# A minibinder for a DUF488 family protein

Our target was a DUF488 family protein from unclassified Caudoviricetes.

Target sequence: MIEIATCSYGEFKPEMGVPIRTSVGTPKWFKGNPISWENVYPKYHWLHLPFDEYRRRYMALLADHGVEMLRGDIDHMVRLYQAQHRETPDRLVLLCFEKLSKPDAWCHRTLLAEYLTAELGCGVVELGALPGPTVDPDPTLF

Starting binder: DEEEDEELDRQDEQQNEQDEQEGGDDLYPGATPIDRIAVRTLKMLFRARRRAFRYRKRGRYKKLGKLLLKTARRLIEHAQRVEDLARAAQ

Computed backbone of the complex, before any changes:
Amino acid sequence: MIEIATCSYGEFKPEMGVPIRTSVGTPKWFKGNPISWENVYPKYHWLHLPFDEYRRRYMALLADHGVEMLRGDIDHMVRLYQAQHRETPDRLVLLCFEKLSKPDAWCHRTLLAEYLTAELGCGVVELGALPGPTVDPDPTLF
Amino acid sequence: DEEEDEELDRQDEQQNEQDEQEGGDDLYPGATPIDRIAVRTLKMLFRARRRAFRYRKRGRYKKLGKLLLKTARRLIEHAQRVEDLARAAQ
């Protein structure tokens, strides 16, 4: 199984791996020429849903495709990259917009990573910044 | 549902036609016309595969048959272009 990671478009760097578009749109400034994984795009009309409802619908969308179709999609994207570049990719990087370092930030890519981990047994690492346990000093202490 | 499937059909066909006319971009340096056909073929098959799974799962066998026939016709066209290019290289 090829290694899979997640990242935001803004934090992505080419050395991270092969950019995979998982969102309906991309930033105009993004020049990575990603491979589009259209089956995992969330629906456009979900944008205003609260997280719990969004999660339910997105997980149902993934389950409706089924793990075997999604596994085959991953294999196909690897083959497409090999044909485009005559190289074996080391890692696929699943991209969407939100930077997860922001407070209460979430993005469907973390739901997709959760599904792939549970159903395929692959470890999926977020390569972008996270809200970490590291805390800036209390302003009153400096 | 059925309207969503028809829209995806149309989008896939438009993208397939775009790939045929626009050509592959961002191929490795020195890519040949045969390499470009191979990439176009893989993209077409990727789109066809996801549609075939969906139609089979939903029991839409008439649409599945039409999809498979159309995909087969495009594969024959791609194969002929590859043969013509290989012959010209002799």

Every structure and binding outcome here was predicted by a model, not measured.

## The first helix and its loop

We began by changing binder glutamine 15 to alanine, where the first helix made no steady target contact. Predicted binding was on par with the start, which remained the current lead. Alanine made no contact either, so presumably little was at stake.

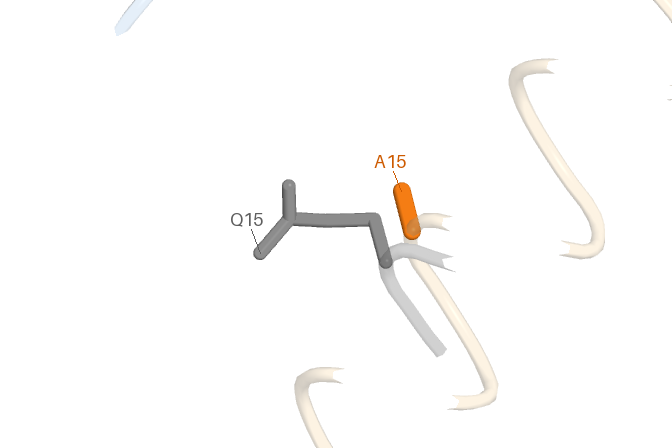
Glutamine 15 to alanine, with the old side chain gray and the new one orange; target residues, otherwise blue, are too distant to appear. The close-ups each come from a single predicted structure, whose polar contacts are dashed; the text goes by what most predictions agree on, which may be fewer bonds.

Next came tyrosine 28 to tryptophan. This loop tyrosine shared a backbone hydrogen bond with target Gln84 and rested against His85 and Arg86. The model estimated that the change diminished binding. It found no reliable pose, perhaps because the larger ring fitted poorly there.

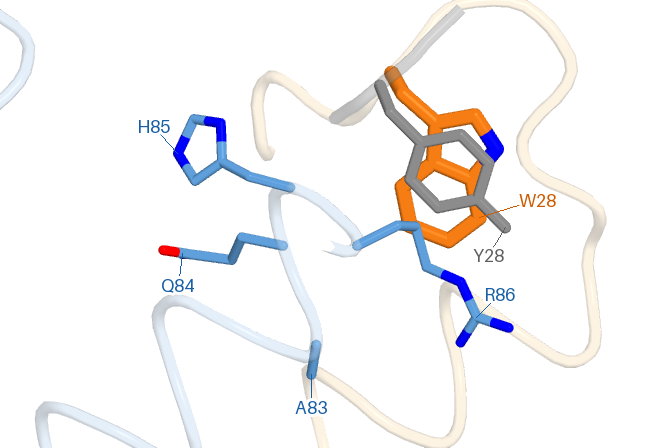
Tyrosine 28 to tryptophan, beside target Ala83 to Arg86.

## The second helix and the loop together

We then paired tyrosine 28 to tryptophan with lysine 57 to serine. The lysine had formed a salt bridge and a backbone hydrogen bond with target Asp64. This mutant was expected to underperform the current lead, and its placement was uncertain. Tryptophan alone had done likewise, leaving serine's part unclear.

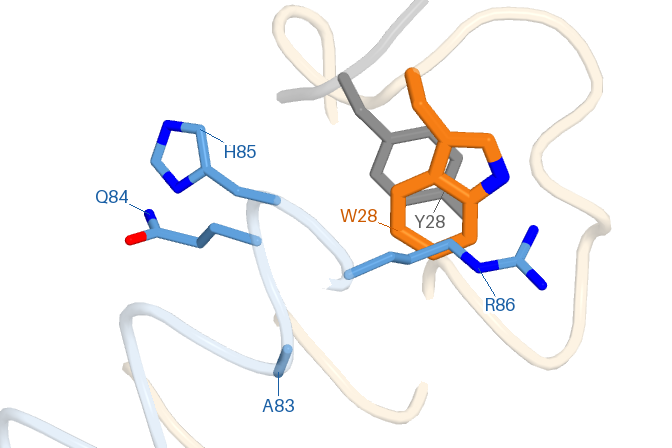
Tyrosine 28 to tryptophan in the double mutant, near target Ala83 to Arg86.

Another mutant combined aspartate 25 to serine with arginine 49 to threonine. The aspartate had no steady partner, whereas the arginine bridged to target Asp73, lay against Met69 and Gly72, and hydrogen-bonded to the Met69 backbone. Predicted binding was far looser, with no dependable pose. Threonine lacks arginine's reach and charge, a plausible cause, though neither change was tested alone.

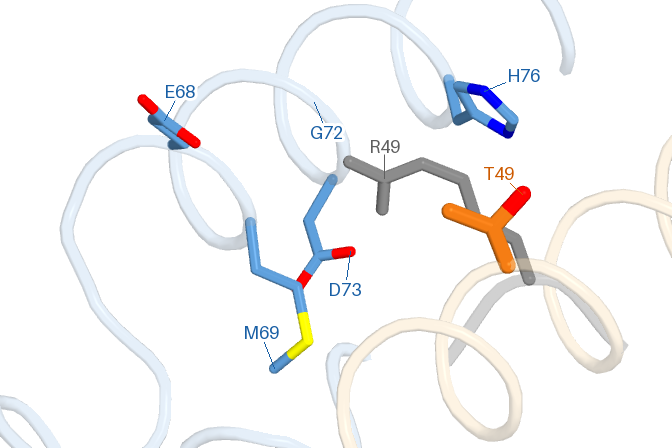
Arginine 49 to threonine, with target Met69, Gly72 and Asp73.

We returned to the partner of target Asp64, changing lysine 57 to glutamine. The model estimated essentially unchanged binding. Glutamine lost the salt bridge but kept the backbone hydrogen bond, while binder Phe46 picked up target Met77. The charge seemed dispensable.

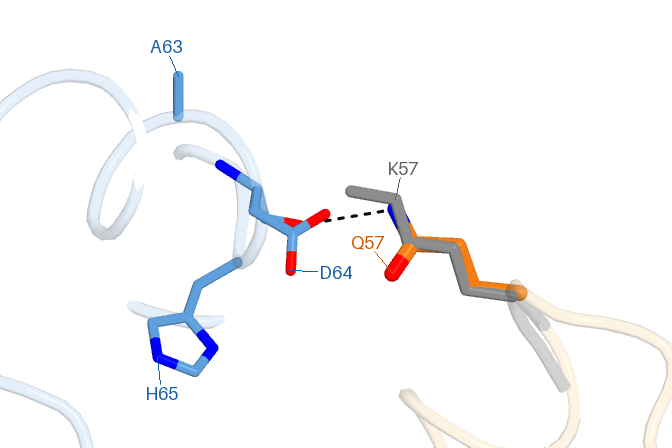
Lysine 57 to glutamine, beside target Ala63, Asp64 and His65.

Tyrosine 28 to glutamate came with leucine 42 to asparagine. Besides the tyrosine's contacts at target Gln84 to Arg86, this involved a leucine that touched target Leu80 and made a backbone hydrogen bond to His76. The pair was expected to fall far behind the current lead. No convincing pose emerged; both changes put polar groups where greasier ones had packed.

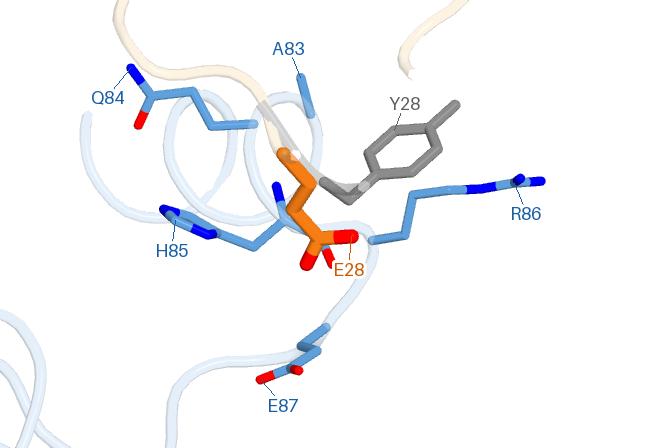
Tyrosine 28 to glutamate, overlaid on the earlier pose near target Ala83 to Glu87.

Then we changed arginine 50 to asparagine. The arginine had a salt bridge with target Glu38 and leaned on Asn39. Predicted binding was tighter, and this became the current lead.

Asparagine settled against Glu38 and the binder shifted. Its Glu4, Leu8 and Gln11 gained contacts with target Lys43, Tyr41 and the Val24 backbone, respectively, while its Asp26, Leu42 and Phe46 lost those with target Asn33, Leu80 and Asp73. The shorter side chain may have permitted a better overall fit.

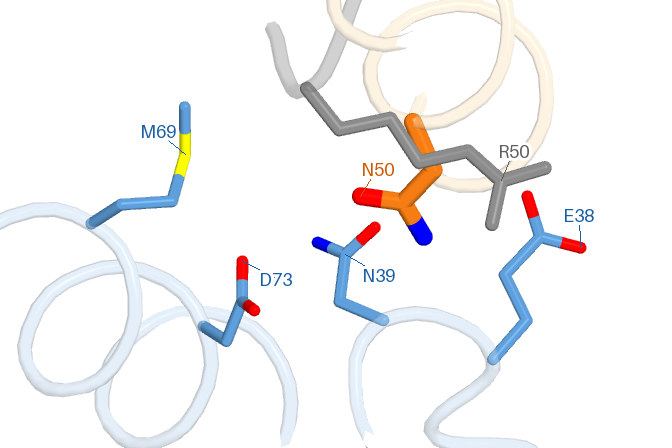
Arginine 50 to asparagine, with target Glu38, Asn39, Met69 and Asp73.

## Across the three helices

With Asn50 carried forward, we changed glutamine 80 to glutamate, at a third-helix position with no steady contact. The model estimated weaker binding. Glutamate also had no partner. Binder Lys43 replaced Phe46 against target Leu80, and binder Glu4 reached the target's Tyr44 backbone, but these contacts offered no clear explanation.

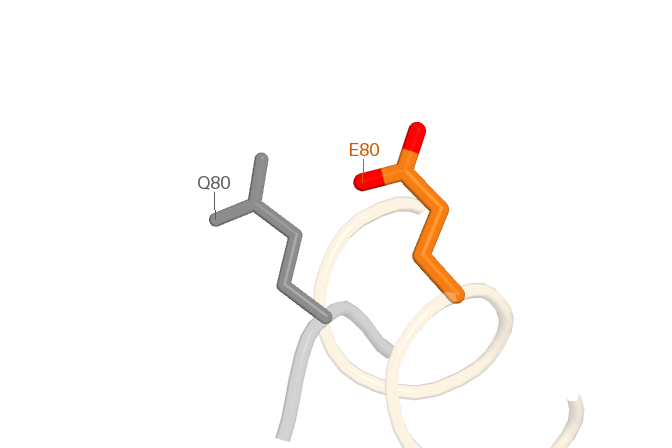
Glutamine 80 to glutamate, with no target residue close enough to draw.

Next were glutamate 4 to aspartate and phenylalanine 53 to leucine. The glutamate had bridged to target Lys43, and the ring had covered Met69. The mutant was expected to track the current lead closely. Aspartate hydrogen-bonded to the target's Tyr44 backbone instead, and leucine still met Met69, suggesting that this patch did not require a ring.

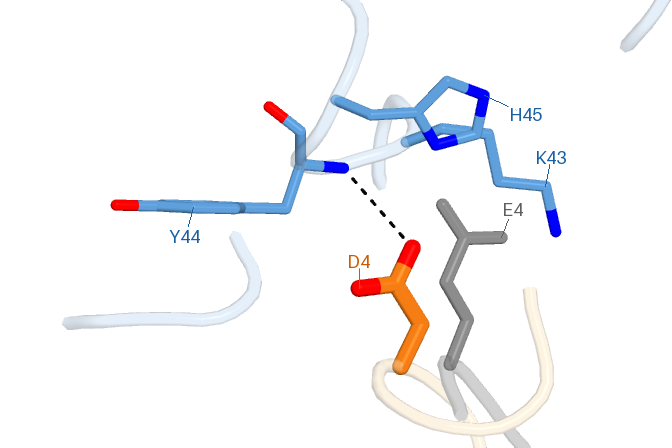
Glutamate 4 to aspartate, near target Lys43, Tyr44 and His45.

We then tried leucine 8 to lysine with lysine 43 to threonine. The leucine had sat against target Tyr41, and the binder's lysine had hydrogen-bonded to target Gln84. Predicted binding was much looser, and the model could not place the binder with confidence. Either charging a hydrophobic contact or shortening the lysine could have been responsible.

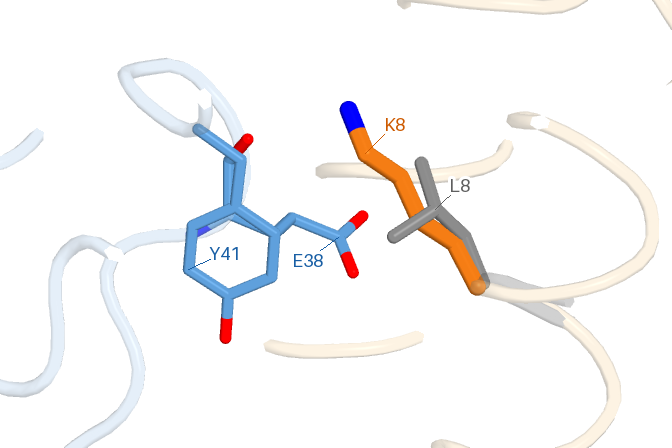
Leucine 8 to lysine, overlaid on the earlier pose beside target Glu38 and Tyr41.

## Aromatic contacts

Tyrosine 28 to threonine and phenylalanine 53 to isoleucine replaced the rings at target Gln84 to Arg86 and at Met69. The model estimated little difference in binding. Threonine retained only His85, while isoleucine touched His65 as well as Met69. Binder Asp35 gained a salt bridge with target Arg86, so new contacts may have offset the losses.

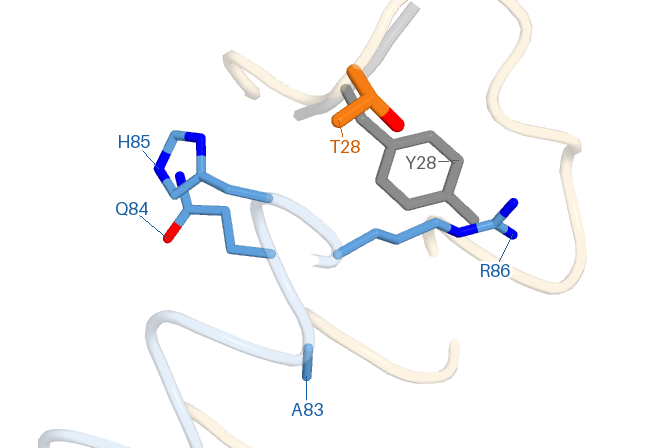
Tyrosine 28 to threonine, beside target Ala83 to Arg86.

Glutamine 11 to arginine came with phenylalanine 46 to histidine. The glutamine had hydrogen-bonded to target Arg21 and the Val24 backbone; the ring had lain against His76, Met77 and Leu80. Together they were expected to match the current lead. In a shifted pose, arginine bridged to target Glu38, while histidine kept His76 and hydrogen-bonded to Asp73. Polar contacts apparently compensated for lost packing.

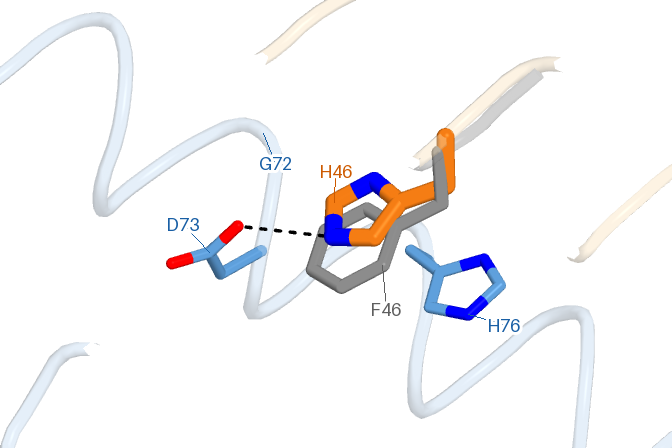
Phenylalanine 46 to histidine, with the old binder overlaid on the new pose near target Gly72, Asp73 and His76.

We also tested tyrosine 28 to glutamate alone, again at target Gln84 to Arg86. Predicted binding was far looser, without a trustworthy pose. Since tryptophan had also fared poorly while threonine was tolerated in a pair, this site seemed to resist extra bulk or negative charge, despite the nearby arginine.

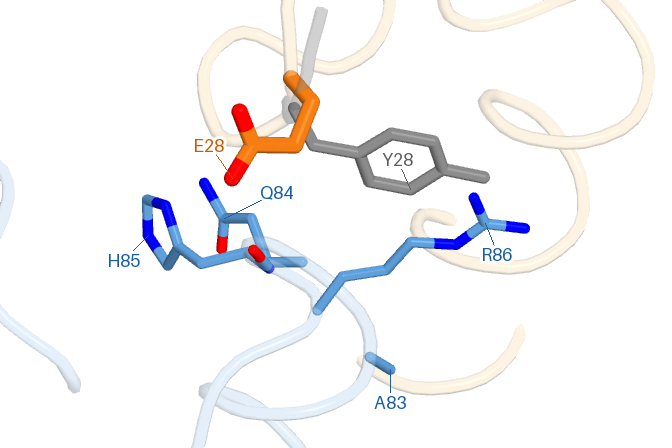
Tyrosine 28 to glutamate, overlaid on the earlier pose beside target Ala83 to Arg86.

Phenylalanine 53 to tyrosine added a hydroxyl to the ring on target Met69. The model estimated about the same binding. Tyrosine kept Met69 and added packing and a hydrogen bond with His65, but binder Lys57 stopped packing against target Asp64. As with leucine and isoleucine, covering Met69 seemed sufficient.

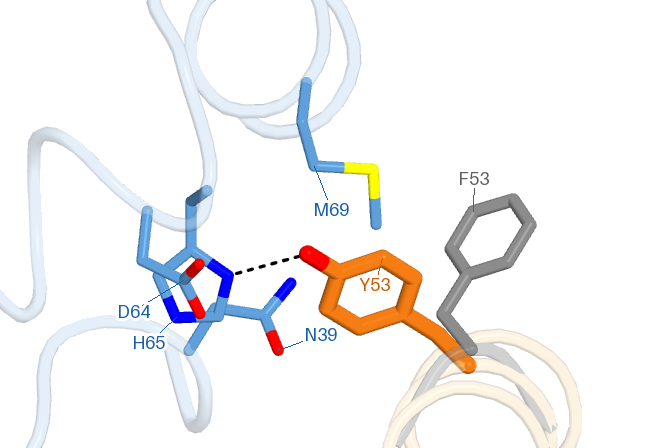
Phenylalanine 53 to tyrosine, with target Asn39, Asp64, His65 and Met69.

## Around target Gln84 and Arg86

We combined leucine 27 to valine with glutamate 83 to tyrosine. The leucine had rested on target Gln84; the glutamate had no steady contact. The mutant was expected to outbind the current lead and took its place.

Valine only grazed Gln84, and the new tyrosine had no steady partner. The binder moved, however: its Tyr28 gained a hydrogen bond and its Asp35 a salt bridge with target Arg86, while first-helix contacts with target Tyr41 and Val24 disappeared. The benefit looked indirect and could not be assigned to either change.

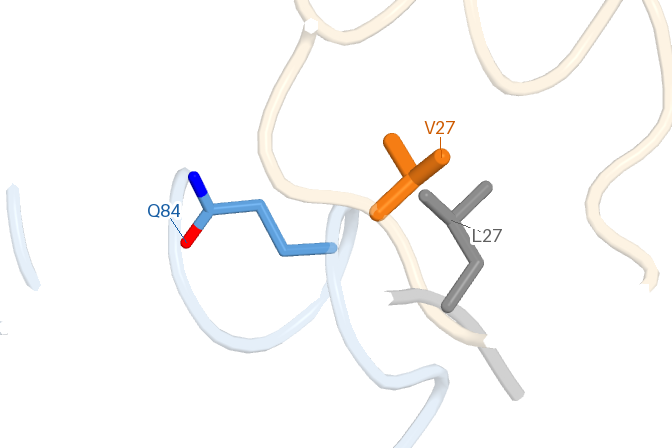
Leucine 27 to valine, beside target Gln84.

Keeping both, we changed aspartate 35 to lysine, reversing the charge that paired with target Arg86. Predicted binding was far tighter, making this the current lead.

Lysine itself had no steady contact, but the pose shifted again. Binder Tyr28 moved its backbone hydrogen bond from target Gln84 to Ala83, binder Asp26 settled on Gln84, and binder Phe46 reached target Gly72. The old salt bridge may have held a less favorable arrangement, though the contacts did not establish why.

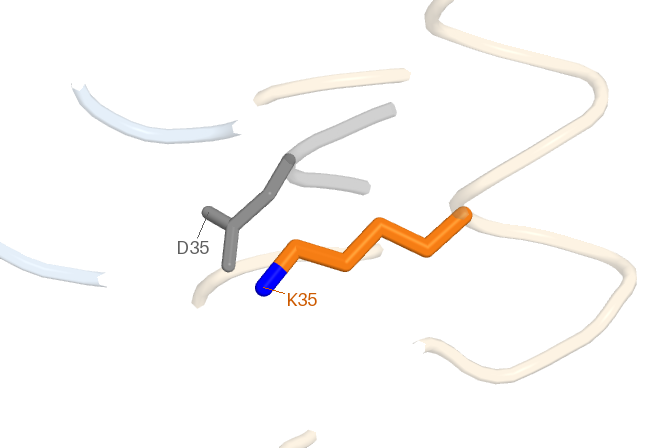
Aspartate 35 to lysine, with the old binder overlaid on the new pose and no target residue close enough to draw.

## The whole interface

That mutant was the best overall, carrying Val27, Lys35, Asn50 and Tyr83. It had a confidently modelled interface and was predicted to bind far better than the start.

Final binder: DEEEDEELDRQDEQQNEQDEQEGGDDVYPGATPIKRIAVRTLKMLFRARNRAFRYRKRGRYKKLGKLLLKTARRLIEHAQRVYDLARAAQ

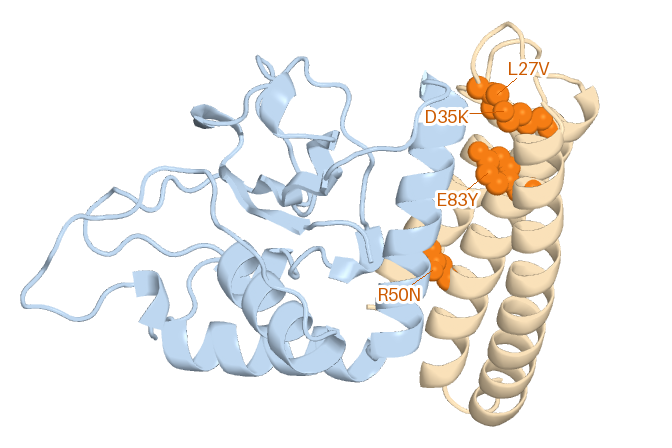
The final complex, with the target pale blue, the binder pale orange and the changed side chains as orange spheres.

So what did this target want? The predictions favored a second helix that laid Val39, Lys43 and Phe46 against target Ala83, Leu80 and His76, respectively. They favored a long, positive side chain at binder 49 for target Asp73, and a hydrophobic one at 53 for Met69. Binder Asn50 hydrogen-bonded to target Asn39, and binder Arg56 and Lys57 paired with target Asp64, although glutamine had also served at 57.

In the loop, binder Asp26 and Tyr28 held target Gln84, Ala83 and Arg86. On the third helix, binder Gln80, Tyr83 and Asp84 gathered around target Arg79, while binder Arg87 reached target Gln82 and Thr88.

The predictions argued against tryptophan or glutamate at binder 28, glutamate at 80 and, less certainly, shortening Arg49 or Lys43. They also preferred asparagine to arginine at 50 and lysine to aspartate at 35, so a salt bridge was not always worth keeping.